User: An asparagine sits among charged loop residues on L-2-amino-thiazoline-4-carboxylic acid hydrolase, from Candidatus Bathyarchaeota archaeon. How does this nanobody meet it?

Target: MLALLGRIVGKAVAEAVIEEYNIEKNDLEGLKTALENILPKVMQFEAALEEGKLKTRSNCPVYKKYKEWCDKGCIPMIESFARSFNPKIKVKRISREPDKCEFEFSVDT

Starting nanobody: QVQLVESGGGLVQAGGSLRLSCAASGFTISTLYMYWYRQAPGKEREWVAAINPDGSWTEYADSVKGRFTISRDNAKNTVYLQMNSLKPEDTAVYYCYVWKRRDYWGQGTQVTVSA

Structure prediction before any mutation:
């Protein structure tokens, strides 16, 4: 249930962000641009695109308050969001600690 | 309308070279990652190469590394695939591809490598 909800939300938000910010870039550069337009407004957020991979770090508060969402809904949501920029984008959680969440995005070729 | 048109395919002997071109129309490629795929008869379409918008990052399938080079000329709205040291196993229809809100595929260009 949470995974399906995550996928629906991720896609819907990505479409809205692409339209609102007139994002012309695709793939990992488009994804980076989209995240940089929305996440810094609500959390500490850093993103770096290096060697064909996008790495992100945030102080996302979900871990402390909404563990079930963090465990079951977050990755499906983030992956669905990212796949609006290339359907072959995969996401991997690098770390999850209090006040630190790290992801790595890459294109599955 | 958005269109990708490949050219430069043909018949070549093993060890030879070909340069494929993909001309884009109806949109500008300068902000977009672009890809080459290929499909041999009776096989699934497979990824060959990728290039980012300014060409600073490229990546290749293991089977073509060191022999193929993807490049782009954003002023001409065109992507290239230089194919060197061609092998019979490289025989396929080669497709240019881009994702921008949906899939766009070219019609493909045939490359045939004879022994």
């Amino acid at each position: 249930m949470l995974a399906l909800l995550g996928r629906i939300v991720g896609k819907a938000v990505a479409e809205a962000v692409i339209e609102e910010y007139n994002i012309e870039k695709n793939d990992l550069e488009g994804l980076k641009t989209a995240l940089e337009n929305i996440l810094p407004k609500v959390m500490q957020f850093e993103a770096a695109l290096e060697e064909g991979k996008l790495k992100t770090r945030s102080n996302c508060p979900v871990y402390k308050k909404y563990k079930e969402w963090c465990d079951k809904g977050c990755i499906p949501m983030i992956e669905s969001f990212a796949r609006s920029f290339n359907p072959k984008i995969k996401v991997k959680r690098i770390s999850r600690e209090p006040d630190k969440c790290e992801f790595e995005f890459s294109v599955d070729t | 309308q958005v269109q990708l048109v490949e050219s430069g395919g043909g018949l070549v002997q093993a060890g030879g070279s070909l340069r494929l071109s993909c001309a884009a129309s109806g949109f500008t490629i300068s902000t977009l990652y672009m890809y080459w795929y290929r499909q041999a008869p009776g096989k699934e379409r497979e990824w060959v190469a990728a290039i980012n918008p300014d060409g600073s990052w490229t990546e290749y399938a293991d089977s073509v590394k060191g022999r193929f080079t993807i490049s782009r000329d954003n002023a001409k709205n065109t992507v290239y695939l230089q194919m060197n040291s061609l092998k019979p196993e490289d025989t396929a229809v080669y497709y240019c591809y881009v994702w921008k809100r949906r899939d766009y595929w070219g019609q493909g260009t045939q490359v045939t490598v004879s022994a």

Expert: All structures and binding effects here are calculated, not measured. Numbering runs sequentially along each chain, with no antibody scheme. The asparagine is target N26, which hydrogen-bonds to the backbones of binder Y33 in CDR1 and W99 in CDR3. Nearby, CDR2 touches target E29, E51 and G52, and the framework reaches K88 and T109. This design is the initial baseline, the best so far, against which a candidate is judged.

User: What does Y35D+W99P do?

Expert: Predicted binding is greatly reduced, with no reliable pose. Binder Y35 in CDR1 hydrogen-bonds to target D27 and N86, while W99 lies against F85, N86 and P87. Aspartate may be repelled by D27, and proline lacks both a large ring and a backbone NH.

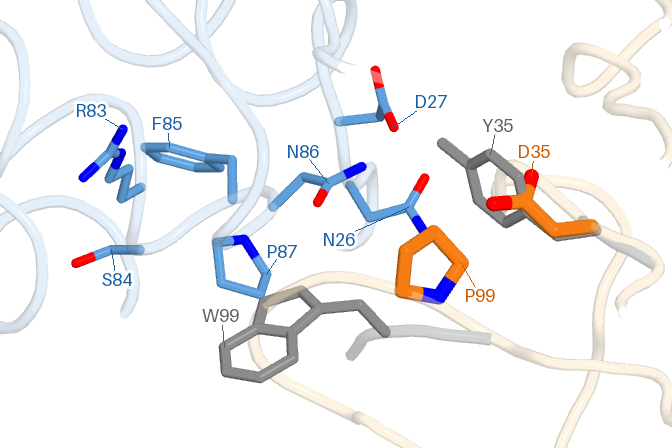
Y35D+W99P overlaid on the baseline pose near target N26, D27 and F85, with old side chains gray, new ones orange and target residues blue. In every panel, a dashed line is a polar contact in that particular model; the description keeps to bonds found in a majority of the models.

User: And T31K+W99L?

Expert: It sharply reduces predicted binding and leaves the placement uncertain. Binder T31 in CDR1 hydrogen-bonds to the target E24 backbone, a bond lysine may not keep. Leucine cannot copy the hydrogen bond from W99 to the target S84 backbone, and offers less surface.

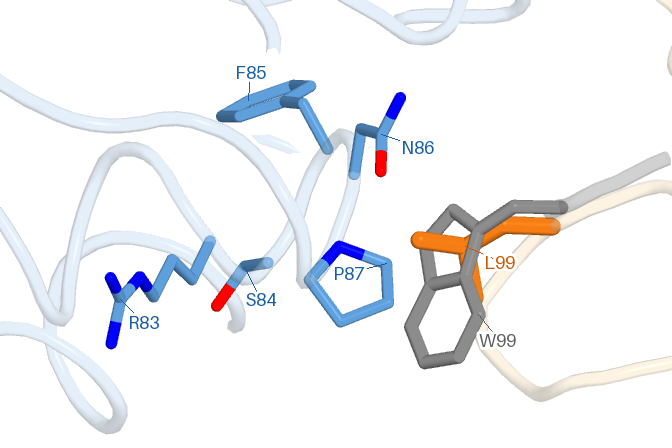
W99L beside target S84, F85, N86 and P87.

User: What about T31K+K100R?

Expert: Predicted binding is reduced, and no dependable pose emerges. Binder K100 in CDR3 forms a salt bridge with target E24. Arginine keeps that charge, so the baseline contacts offer no clear explanation.

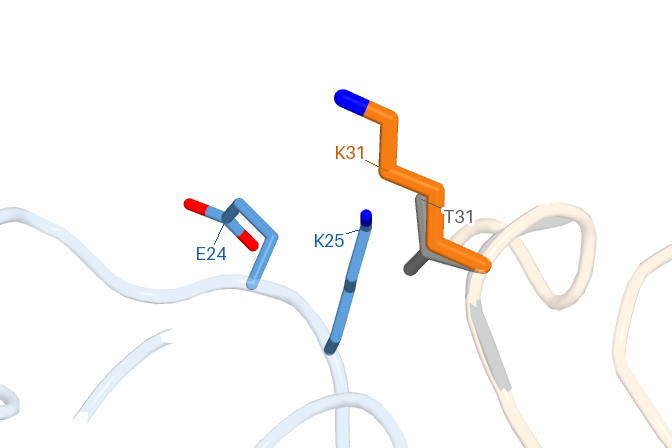
T31K overlaid on the baseline pose near target E24 and K25.

User: How does Y33P+Y35W fare?

Expert: Predicted binding is heavily reduced, without a trustworthy pose. Binder Y33 rests on target D27 and E29, and proline could disrupt its backbone bond to N26. Tryptophan at 35 is bulkier and lacks tyrosine's hydroxyl.

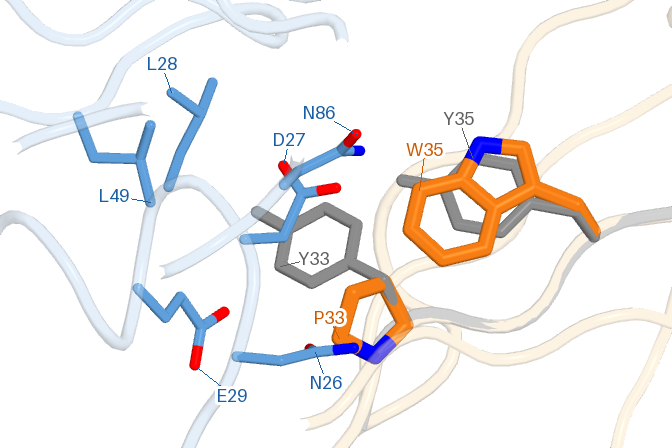
Y33P+Y35W overlaid on the baseline pose near target N26, D27, E29 and N86.

User: What happens with T31K+Y33R?

Expert: Predicted binding is improved, making this the baseline. Binder R33 keeps the backbone bond to target N26 and adds salt bridges with D27 and E29. K31 trades threonine's hydrogen bond for a salt bridge with target E24, while binder K100 loses its own. Binder W99 gains a bond to the target F85 backbone. Positive charge plausibly suits this acidic stretch, though neither change is tested alone.

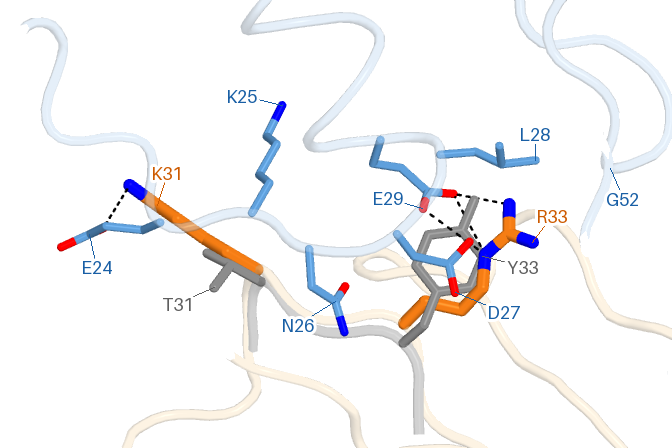
T31K+Y33R beside target E24, K25, N26, D27 and E29.

User: What comes of R33Y+R101Y?

Expert: Predicted binding is much reduced, and the pose becomes unreliable. Binder R101 in CDR3 only grazes target I18, whereas restoring Y33 gives up both salt bridges there. The start holds a pose with Y33, so the accompanying K31 or Y101 may matter too.

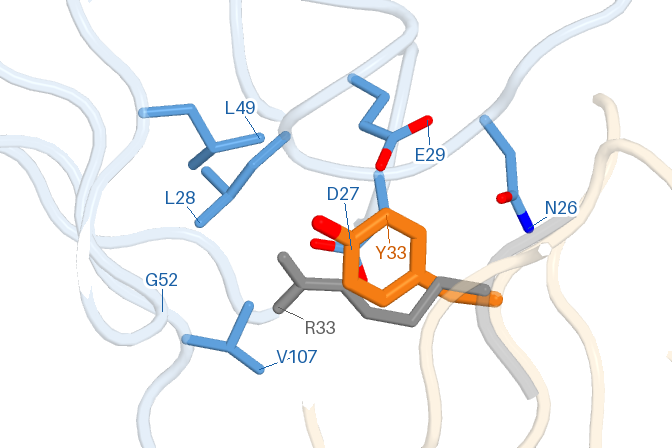
R33Y beside target N26, D27 and E29.

User: And R33Y+W99I?

Expert: This strongly reduces predicted binding, with no settled pose. The charge facing target D27 and E29 goes, along with the ring covering F85 to P87. Either loss could contribute.

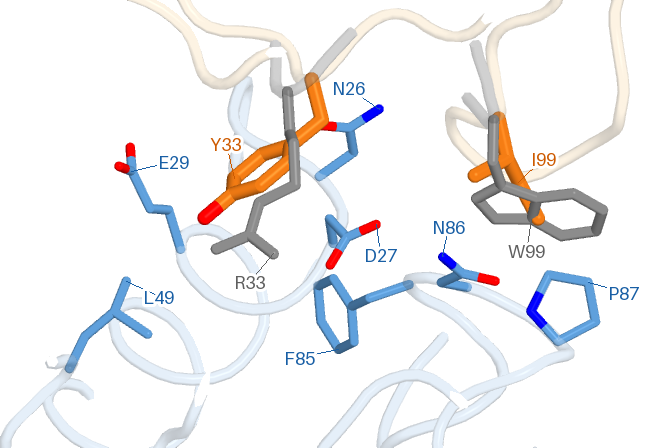
R33Y+W99I beside target D27, E29, F85 and P87.

User: What does L32D+Y35F give?

Expert: Predicted binding is greatly reduced, and the placement is doubtful. Binder L32 in CDR1 nestles against target K25 and N26, where a short, charged aspartate may fit poorly. Phenylalanine at 35 lacks the hydroxyl that bonds to target D27.

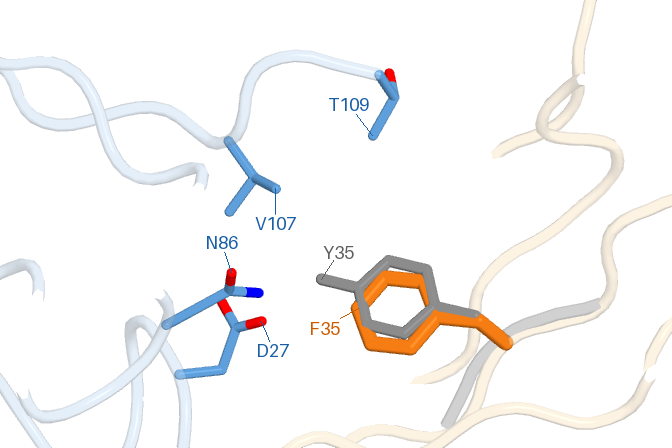
Y35F overlaid on the baseline pose near target D27 and N86.

User: How about Y35I+W57S?

Expert: Predicted binding is steeply reduced, again without a credible pose. Isoleucine's side chain cannot hydrogen-bond to target D27. In CDR2, little serine probably cannot cover target E51 and G52 as W57 does.

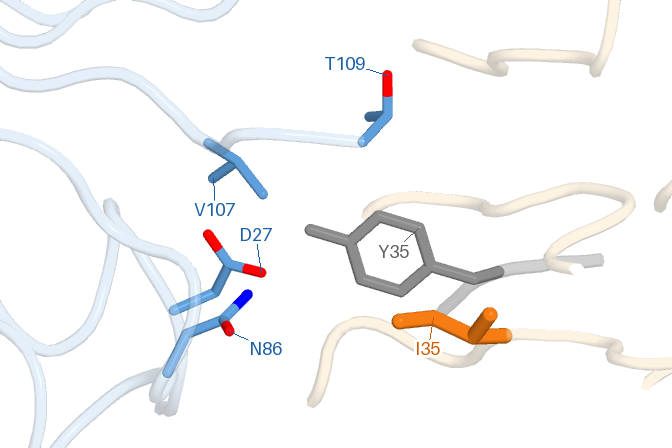
Y35I beside target D27, N86, V107 and T109.

User: What is the effect of R33H+R101F?

Expert: It leaves predicted binding much reduced and the pose unresolved. Histidine is shorter than arginine and mostly neutral, so it is unlikely to sustain the bridges to target D27 and E29. The role of phenylalanine near target I18 is unclear.

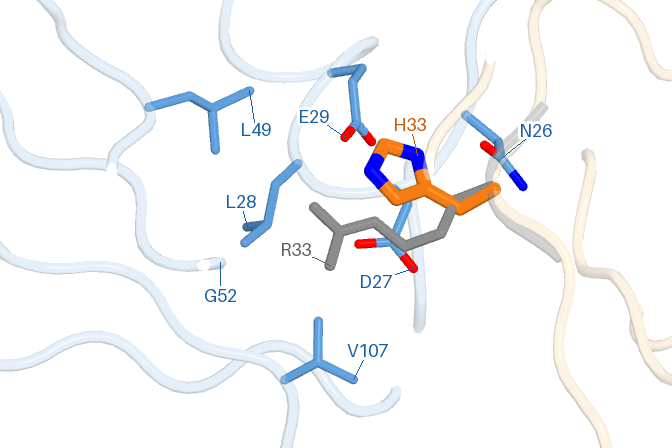
R33H overlaid on the baseline pose near target N26, D27 and E29.

User: And R33L+R101W?

Expert: Predicted binding is severely reduced, with no convincing pose. Leucine offers the target's carboxylates neither charge nor a side-chain hydrogen bond. Tryptophan also removes a positive charge at binder 101, so the loss cannot be assigned to 33 alone.

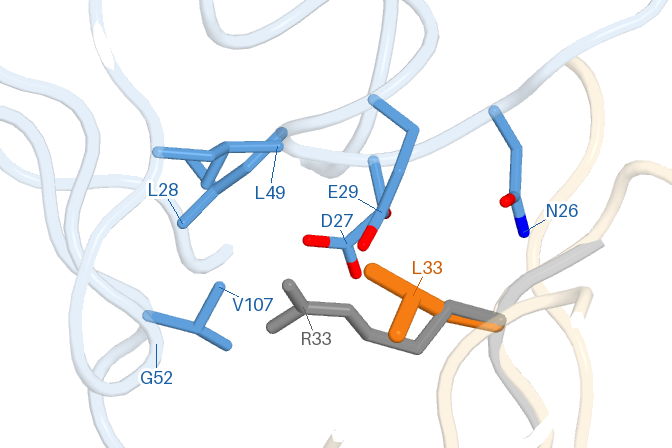
R33L overlaid on the baseline pose near target D27, L28 and E29.

User: What does L32I+V98I do?

Expert: Predicted binding is essentially unchanged, so the baseline stays. Binder I32 still touches target N26 but no longer K25, and I98 in CDR3 brushes N26 as valine does. Binder W99 loses its bond to the target F85 backbone. These similar hydrophobic side chains appear tolerated together.

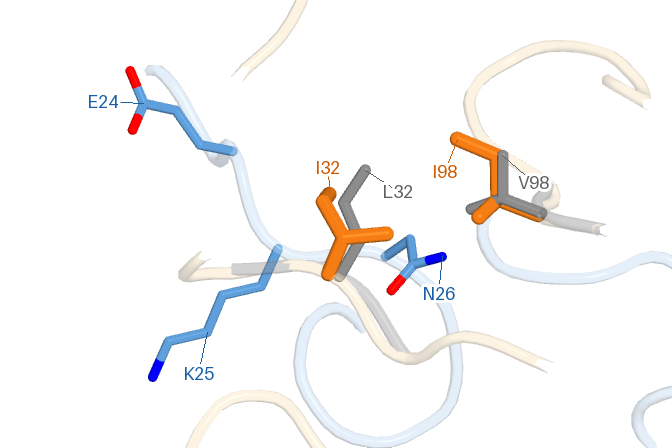
L32I+V98I beside target E24, K25 and N26.

User: How does Y35E+K100L turn out?

Expert: The pair improves predicted binding and is carried forward. Binder E35 exchanges tyrosine's bond to target D27 for a salt bridge with K88, which the shorter aspartate might not reach. L100 gives up lysine's contacts with target E24 and makes no lasting new one. Binder R33 gains contact with target V107 but loses L28 and the E29 bridge. The K88 bridge is a plausible source of the gain, though it is not isolated.

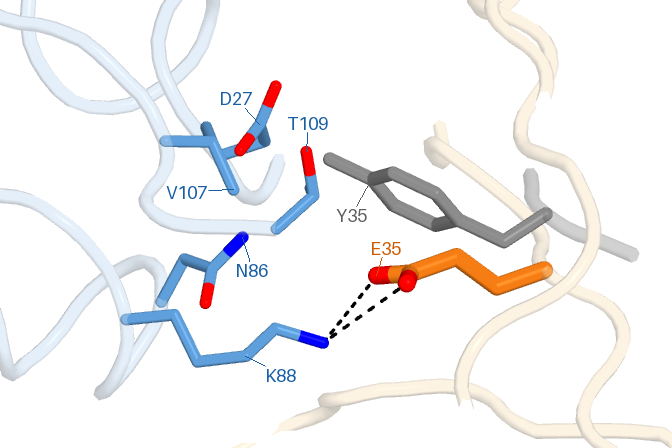
Y35E beside target D27, N86 and K88.

User: What about P53L+W99Y?

Expert: Predicted binding is improved, and this candidate becomes the baseline. In CDR2, L53 keeps proline's contact with target E29 and also reaches K25, while binder N52 gains a hydrogen bond to E29. Y99 loses the bond to target S84 but retains the N26 backbone bond and the packing against F85, N86 and P87. An aromatic ring may therefore matter more here than the S84 bond.

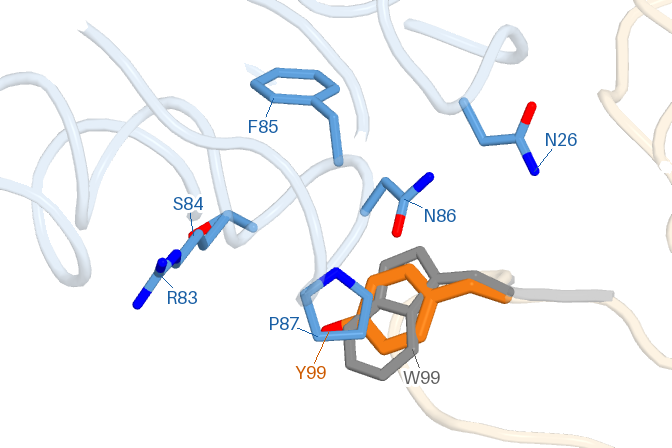
W99Y beside target N26, S84, F85, N86 and P87.

User: And W57V+R101Y?

Expert: Predicted binding is reduced, so neither change is kept. Binder Y101 sits against target I18 and hydrogen-bonds to the I23 backbone, where arginine hardly touches. V57, however, loses tryptophan's hold on target E51 and G52, which probably outweighs those additions.

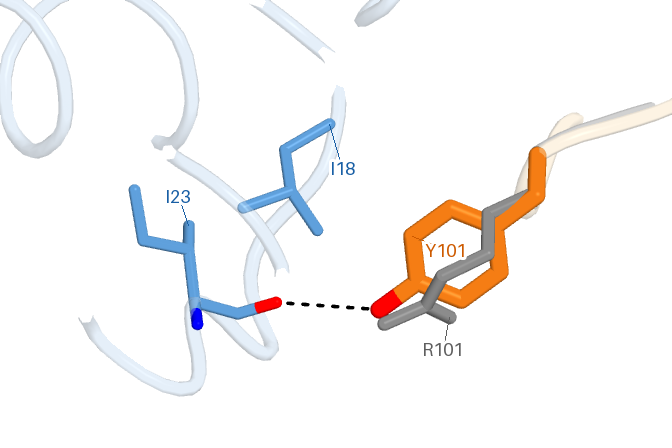
R101Y beside target I18 and I23.

User: What happens with L32R+R33S?

Expert: Predicted binding is greatly reduced, and no firm pose remains. Serine cannot form binder R33's salt bridge with target D27. Arginine at 32 replaces a hydrophobic contact with a positive charge beside target K25, which may repel it.

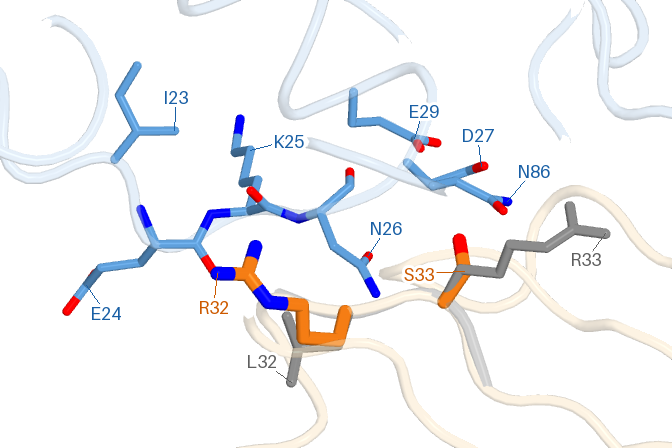
L32R+R33S overlaid on the baseline pose near target K25, N26 and D27.

User: Which design is best overall?

Expert: The one carrying T31K+Y33R+Y35E+P53L+W99Y+K100L. Its predicted binding is greatly improved over the start, and its interface is modelled with confidence.

Final nanobody: QVQLVESGGGLVQAGGSLRLSCAASGFTISKLRMEWYRQAPGKEREWVAAINLDGSWTEYADSVKGRFTISRDNAKNTVYLQMNSLKPEDTAVYYCYVYLRRDYWGQGTQVTVSA

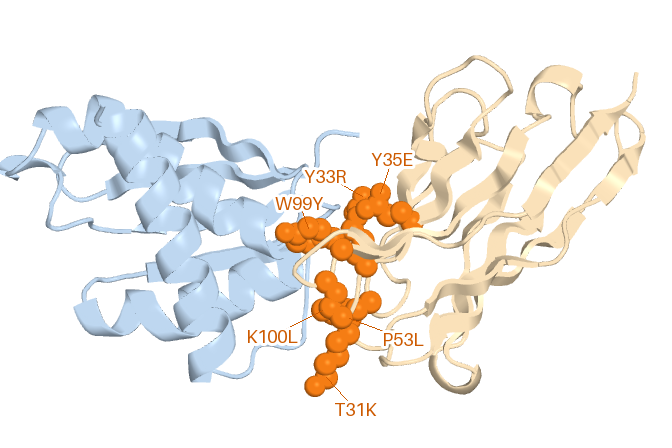
The whole final complex, with the target pale blue, the binder pale orange and side chains that differ from the start as orange spheres.

User: What does this target want from a binder?

Expert: The predictions favor backbone hydrogen bonds to target N26 from binder 33 and 99, surrounded by matched charges: K31 facing target E24, R33 facing D27, and E35 facing K88. K31 appears in successful candidates only alongside R33.

They also favor an aromatic at binder 99 against target F85 to P87, tryptophan at 57 over E51 and G52, and medium hydrophobic side chains at 32 and 53 near the K25 loop. Binder N52 and Y37 add hydrogen bonds to target E29 and K88, and W47 rests on T109, though none of these is varied. Position 100 appears not to need a charge.

Avoid replacing R33, putting charge at 32 or hydrophobic residues at 35, shrinking W57, or removing the aromatic ring at 99. Every change comes paired with another, so these single-position preferences remain inferences.